How can a small protein hold on to a surface where oily side chains lie beside loops of polar backbone? It has to cover the former and leave the latter with hydrogen-bond partners, all without straining its own fold. The target here is a DNA-binding helix-turn-helix protein from Mitsuokella sp. oral taxon 131, and the binder is a 71-residue minibinder.

Target: MGATEKIAAFVDGLPKDCIEVRTEEQIRFHLPRKSYPCPHCGSTHTIVNSYGAVKMYGLNSSVEYIYRRRRMLCQDCKRTFSEDAPFLPMWQRTPLNRLRQVRARANFSQEDVMRAIGVSKFFYTQFEAIKDPVIPTLPVAIKIANFLHTTVEDIWGDMEGGG

Starting binder: SRELKRKLREIMGNPGYSDEEEFQEQARVVRPVGLSEGEMRAILREVMSDFFVVTPRFFNRFFRRFMRAYN

The predicted pose of the binder on its target:
């Protein structure tokens, strides 16, 4: 089942009042309300602080899906957190490469890597984009892998995993 | 053209340029005089190819951001 079919099936299963816009070109929706315990302190005194707009891909989609994700505010600890959305990785696509995972596991910041290889942060963040990441040249990819003490294949070898 | 390419490589390879505002200020400083849009696209694509596999989608997104600094 392709991403477009999974999105459509999920949205069709939502209560009607969760659909904010439905046209031939766009479907905008939010999830049913539920309890949102604060992940930082465990408080149940949480309120909706804002709504985001997460656009979701379909391979041959003529319809744009926009998920109105809640950003919650904990009234006890004053921290914010996003509504849990376990379906998002499936719809926004699993990252096509392992760069972010490998870097984070090695306990390096983005700034650590970009300084080591000589790339501006503006461009480095494009290498780690979940949706449509920019592919470094082989020399740059080798520099990144060497700094992270791994291989180009470890980072970019699973790029066909989405297909 | 050679001096412009050098300045663009410095911008793209400098870790000190950490956000959009800093990037756009540097883009404004290197603004070319007397170059057509087509000439600017060719220069940017050439320089970006030192760092990235340049796809049309990424290039167009970057080019729009780069040219915004002049408007």
């Amino acid at each position: 089942m392709g991403a477009t079919e999974k999105i459509a099936a999920f949205v069709d299963g939502l209560p009607k009042d969760c659909i904010e816009v439905r046209t031939e070109e766009q479907i905008r929706f939010h999830l049913p309300r539920k309890s949102y315990p604060c992940p930082h302190c465990g408080s149940t005194h949480t309120i909706v602080n804002s709504y985001g707009a997460v656009k979701m891909y379909g391979l041959n989609s003529s319809v744009e899906y926009i998920y109105r994700r809640r950003r919650m505010l904990c009234q006890d600890c004053k921290r914010t957190f996003s509504e849990d959305a376990p379906f998002l990785p499936m719809w926004q696509r699993t990252p096509l490469n392992r760069l972010r995972q490998v870097r984070a596991r090695a306990n390096f910041s983005q700034e650590d890597v970009m300084r080591a290889i000589g790339v501006s942060k503006f461009f480095y963040t494009q290498f780690e984009a979940i949706k449509d990441p920019v592919i470094p040249t082989l020399p740059v990819a080798i520099k990144i892998a060497n700094f992270l003490h791994t291989t180009v294949e470890d980072i970019w070898g699973d790029m066909e995993g989405g297909g | 053209s050679r001096e412009l390419k050098r300045k663009l490589r410095e911008i793209m390879g400098n870790p000190g340029y950490s956000d959009e505002e800093e990037f756009q200020e540097q883009a404004r400083v290197v603004r070319p005089v007397g170059l057509s849009e087509g000439e600017m696209r060719a220069i940017l694509r050439e320089v970006m190819s030192d760092f990235f596999v340049v796809t049309p989608r990424f290039f167009n997104r970057f080019f729009r951001r780069f040219m915004r600094a002049y408007n």

All structures and binding outcomes here are computer predictions, not measurements. Each trial makes one or more swaps in the parent, the best design so far.

What happens with valine in place of the binder's Phe52 and tyrosine in place of its Arg65? The starting design has no reliable docking position, so neither old residue has known contacts. Predicted affinity rises, and this becomes the parent. Val52, in a loop, nestles against the target's Phe123, Phe127 and Val134, while Tyr65, in helix 4, meets target Phe122. Covering these nonpolar groups probably helps, though the swaps cannot be judged separately.

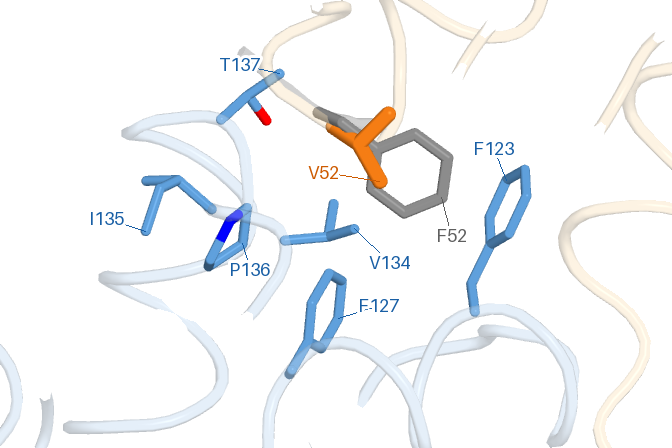
Valine in place of Phe52 near target Phe123, Phe127 and Val134, with the old side chain gray, the new one orange and target residues blue. In every panel, a dashed line is a polar contact in that particular model; the text goes by what most predictions agree on, which may be fewer bonds.

How does the parent respond to leucine in place of Gly13, tyrosine in place of Pro15 and isoleucine in place of Phe58? Gly13 in helix 1 shares a backbone hydrogen bond with target Val119, loop residue Pro15 rests on target Met114 and Arg115, and Phe58 in helix 4 touches target Phe122, Phe123, Gln126 and Val134. The variant is a poorer predicted binder. Leu13 and Tyr15 find no lasting partners, Ile58 keeps only Val134, and the binder's Met12 loses a hydrogen bond to target Ser120. Any of these losses could contribute.

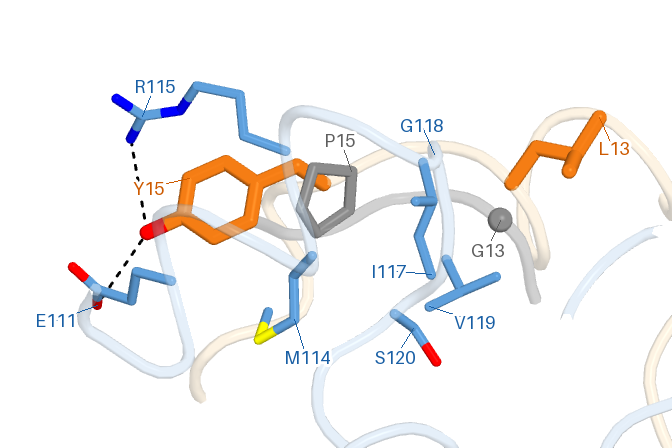
Tyrosine in place of Pro15 and leucine in place of Gly13, near target Met114, Arg115 and Val119.

What about tyrosine in place of Asn14 and lysine in place of Val52? Asn14, in a loop, only grazes target Val119 and Ser120, whereas Val52 sits in the nonpolar cluster. Predicted affinity falls sharply, and the binder no longer docks convincingly. Burying a charge among phenylalanines is the likely cost, but Tyr14 may share the blame.

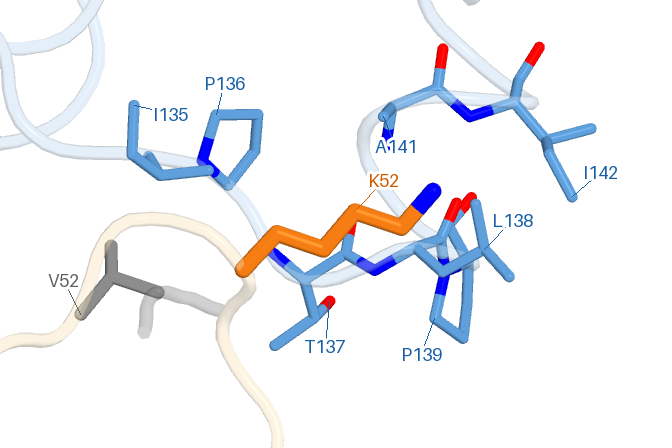
Lysine in place of Val52 near target Ile135, Pro136 and Thr137, with the variant laid onto the parent's pose.

Does leucine in place of Phe51 matter? This helix 3 residue contacts target Val119 and Phe123 and pairs its backbone with Thr137. The swap is predicted to be neutral, so the parent stays. Leu51 loses Val119 but keeps the rest, and the binder's Met48 now reaches Phe123, perhaps compensating.

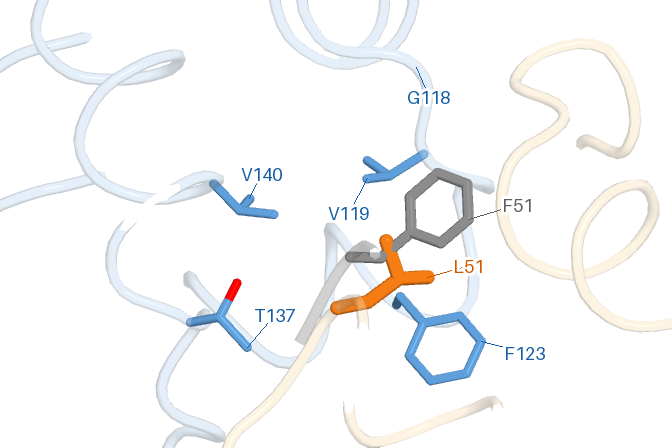
Leucine in place of Phe51, near target Val119, Phe123 and Thr137.

In helix 4, what follows from glutamine in place of Arg61, asparagine in place of Phe62 and phenylalanine in place of Tyr65? Arg61 hydrogen-bonds to target Gln126, Phe62 lies against Phe122 and Phe123, and Tyr65 against Phe122. The combination is computed to be unfavorable. Gln61 has no steady partner, and Asn62 and Phe65 touch only Phe122. The binder's Phe23 gains contact with target Ser120 and Phe122, apparently too little to offset the lost bond and thinner nonpolar cover.

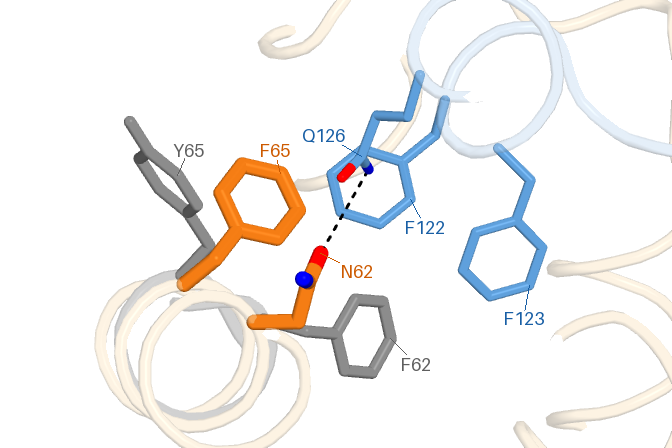
Asparagine in place of Phe62 and phenylalanine in place of Tyr65, near target Phe122, Phe123 and Gln126.

What comes of alanine in place of Gly13, glycine in place of Pro32 and glutamate in place of Asp50? Gly13 has its backbone bond to target Val119, Pro32 in helix 2 has no regular target contact, and Asp50 in helix 3 brushes target Thr137 and Val140. This design is expected to be a stronger binder and becomes the parent. Ala13 keeps the bond, Gly32 stays clear of the target, Glu50 gains a backbone hydrogen bond to Thr137, and Met48 settles on Phe123. The new contacts or alanine's preference for helices might be responsible.

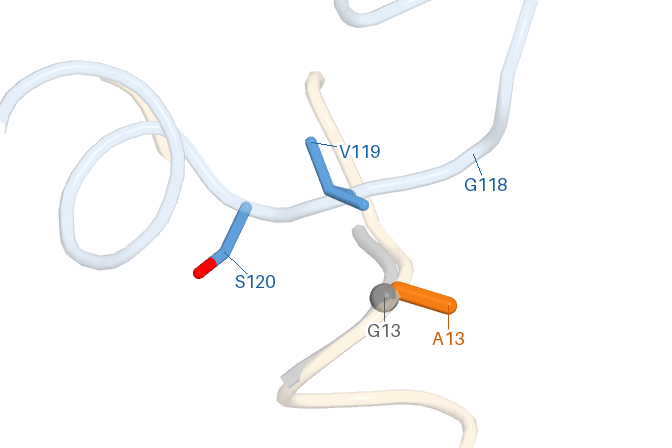
Alanine in place of Gly13, near target Gly118, Val119 and Ser120.

What does leucine do in place of each of Met12, Ala13 and Val52? Met12 in helix 1 hydrogen-bonds to target Ser120 and touches Phe123, Ala13 pairs with Val119, and Val52 meets Phe123, Phe127 and Val134. The result is a far poorer predicted binder. The leucines keep most of those contacts, with the backbone pairing to Ser120 passing from position 12 to 13. Elsewhere, the binder's Phe51 trades Phe123 for Val140, and its Phe58 leaves Phe122. Altered side-chain shapes may shift the whole fit.

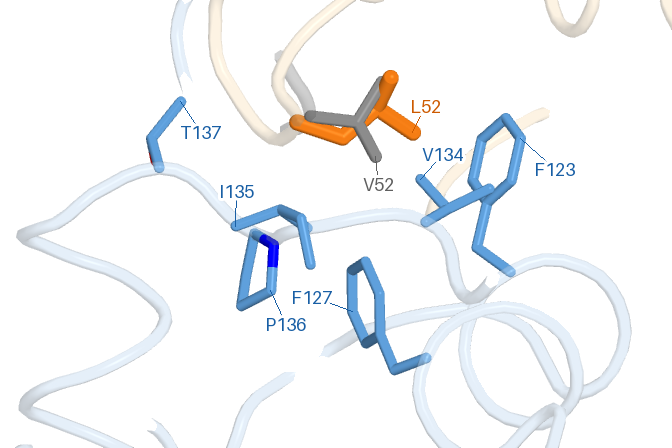
Leucine in place of Val52 near target Phe123, Phe127 and Val134, with the old binder laid onto the new pose.

How do glycine in place of Pro15 and methionine in place of Phe51 fare? Pro15 leans on target Met114 and Arg115, and Phe51 on Val119 and Phe123 while bonding to Thr137. Predicted affinity falls. Met51 retains these partners and the binder's Tyr17 reaches target Ser120, but Gly15 loses its hold. Removing proline's ring, which both packs and stiffens the loop, is a plausible cause, though not an isolated one.

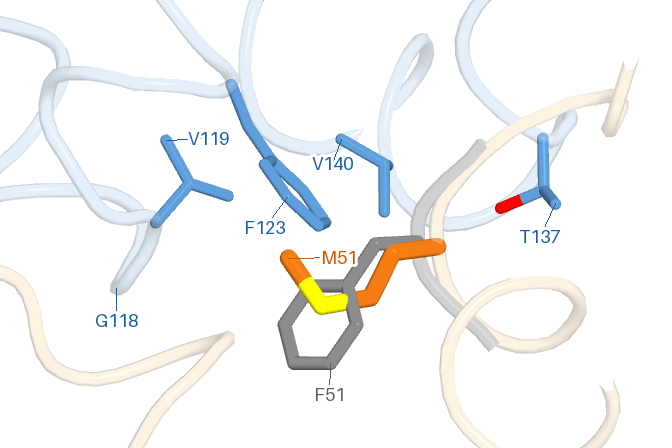
Methionine in place of Phe51, near target Val119, Phe123 and Thr137.

What is the effect of isoleucine in place of Met48, which touches target Phe123 from helix 3? The swap is predicted to be deleterious. Ile48 still touches Phe123, so the contacts offer no explanation; a stiff, branched side chain may simply suit this helix less well.

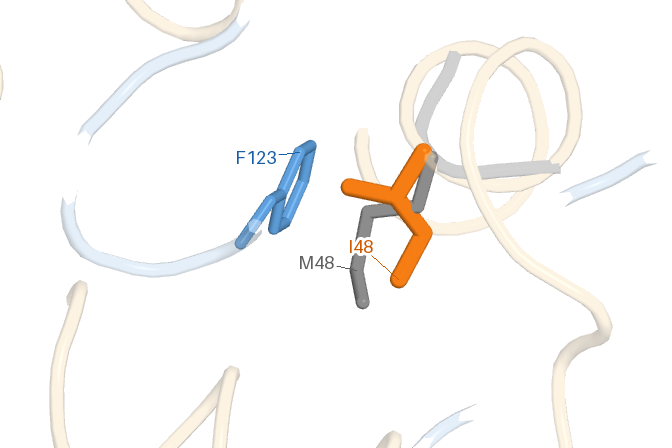
Isoleucine in place of Met48, beside target Phe123.

What if glutamate stands in place of Arg57, a helix 4 residue that forms a salt bridge with target Asp132? Predicted affinity holds about steady, and the parent is retained. Glu57 has no persistent target contact, suggesting that the bridge is worth little, as is common where water competes for charges.

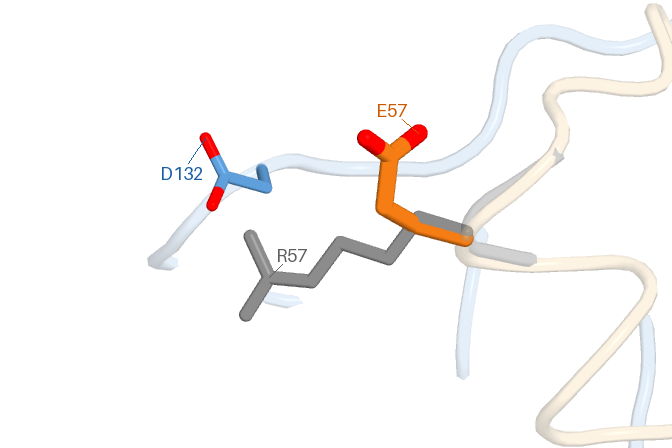
Glutamate in place of Arg57, beside target Asp132.

And leucine in place of Tyr65, which lies against target Phe122? The swap is computed to be strongly favorable and gives a new parent. Leu65 still touches Phe122. In the binder's helix 2, Asp19 now contacts that residue and hydrogen-bonds to its backbone, while Glu22 bonds to target Ser120, although Met12 loses one of its bonds there. The smaller side chain probably lets helix 2 close in.

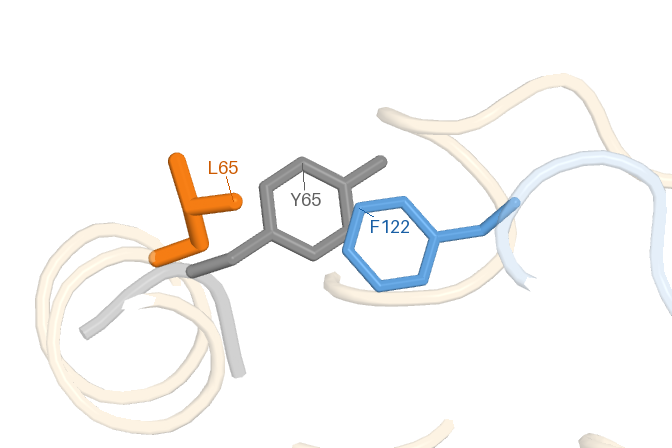
Leucine in place of Tyr65 beside target Phe122, with the old binder laid onto the new pose.

What changes with serine in place of Ala13, the backbone partner of target Val119? The swap is predicted to be neutral and is not kept. Ser13 makes the same bond, as one might expect of a small residue interacting through its main chain.

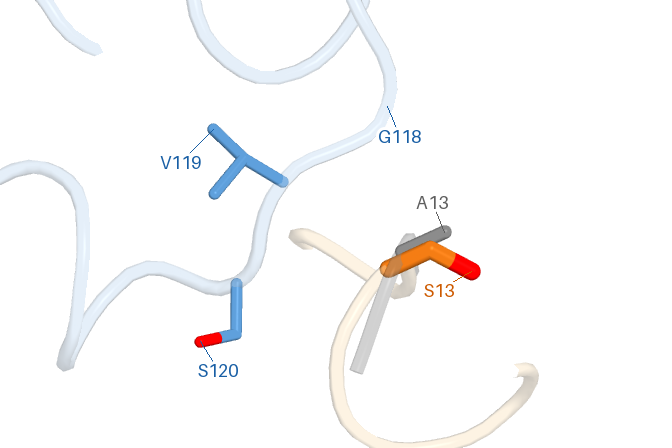
Serine in place of Ala13, near target Gly118, Val119 and Ser120.

How does tryptophan do in place of Phe58, amid target Phe122, Phe123, Gln126 and Val134? The variant is expected to be a weaker binder. Trp58 keeps all those neighbors, but the binder's Leu65 loses Phe122, as though the larger ring props the helix away.

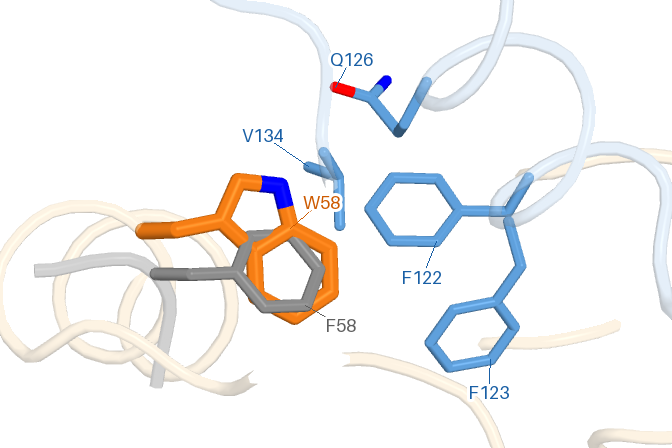
Tryptophan in place of Phe58, among target Phe122, Phe123, Gln126 and Val134.

Does glutamate in place of Asp19, which touches target Phe122 and bonds to its backbone, make a difference? Predicted affinity barely moves, and Asp19 stays. Glu19 still touches Phe122 but bonds to target Thr125 instead, apparently an even trade.

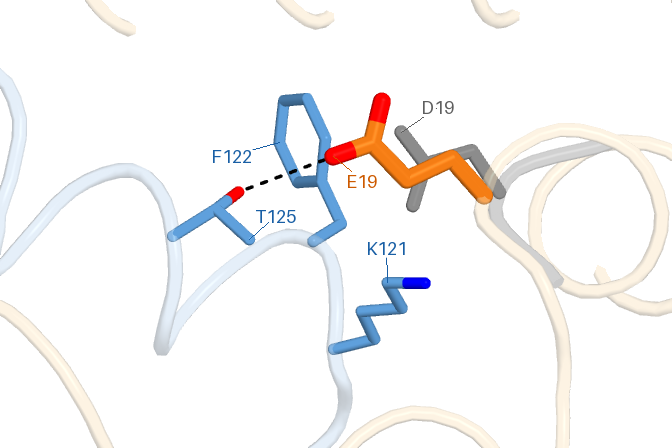
Glutamate in place of Asp19, near target Lys121, Phe122 and Thr125.

What of leucine in place of Phe58, the ring contacting target Phe122, Phe123, Gln126 and Val134? The change is computed to be neutral, leaving the parent as it is. Leu58 retains only Val134, so the ring's other contacts seem dispensable in this parent.

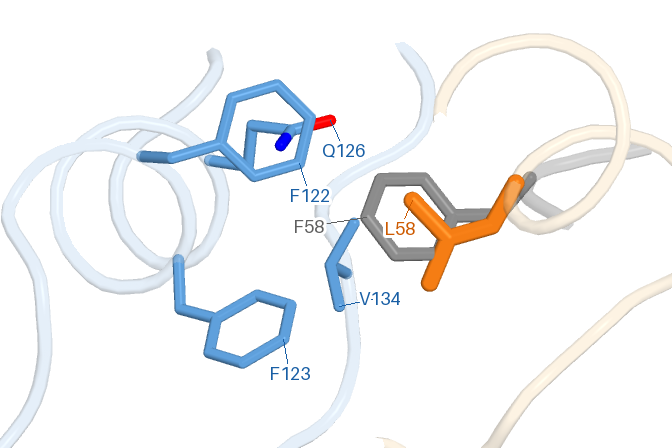
Leucine in place of Phe58, among target Phe122, Phe123, Gln126 and Val134.

What results from tyrosine in place of Phe23 and histidine in place of Phe51? Phe23 in helix 2 touches target Phe122, and Phe51 touches Phe123 and pairs with Thr137. Predicted affinity drops steeply. Both new rings keep these contacts and Met12 regains a bond to Ser120, but the binder's Asp19 and Arg61 lose their hydrogen bonds and Leu65 leaves Phe122. Polar atoms in nonpolar surroundings may unsettle the interface, though either swap could be responsible.

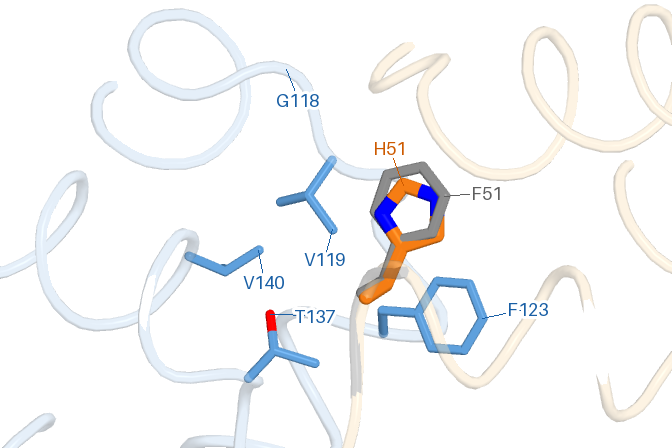
Histidine in place of Phe51, near target Val119, Phe123 and Thr137.

The best design carries Ala13, Gly32, Glu50, Val52 and Leu65. It is a far better predicted binder than the start, with a confidently modelled interface.

Final binder: SRELKRKLREIMANPGYSDEEEFQEQARVVRGVGLSEGEMRAILREVMSEFVVVTPRFFNRFFRLFMRAYN

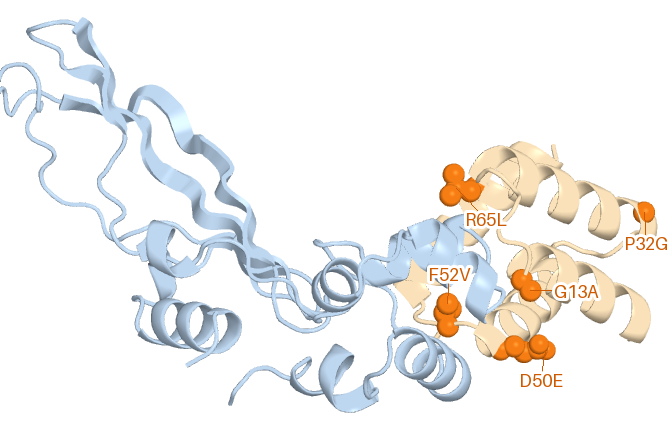
The final complex, with the target pale blue, the binder pale orange and side chains that differ from the start as orange spheres.

The predictions favor nonpolar cover for the target's Phe122 and Phe123. Binder Phe23, Phe62 and Leu65 meet the former, Met12, Met48, Phe51 and Val52 meet the latter, and Phe58 spans both. Size matters: leucine is strongly preferred to tyrosine at 65, methionine to isoleucine more modestly at 48, and position 58 accepts phenylalanine or leucine more readily than tryptophan. Leucine is also tolerated at 51.

Around this core, the favored design bonds to target Val119, Ser120, Ile135 and Thr137 through the backbone of binder residues 12, 13, 50, 51 and 53. It has a small residue at 13, proline at 15, and hydrogen-bonding side chains at 19, 22 and 61, while the salt bridge from 57 appears optional. On the less certain evidence of combined swaps, the predictions argue against charge at 52, added bulk at 13 or 52, and more polar side chains at 23, 51 or 62.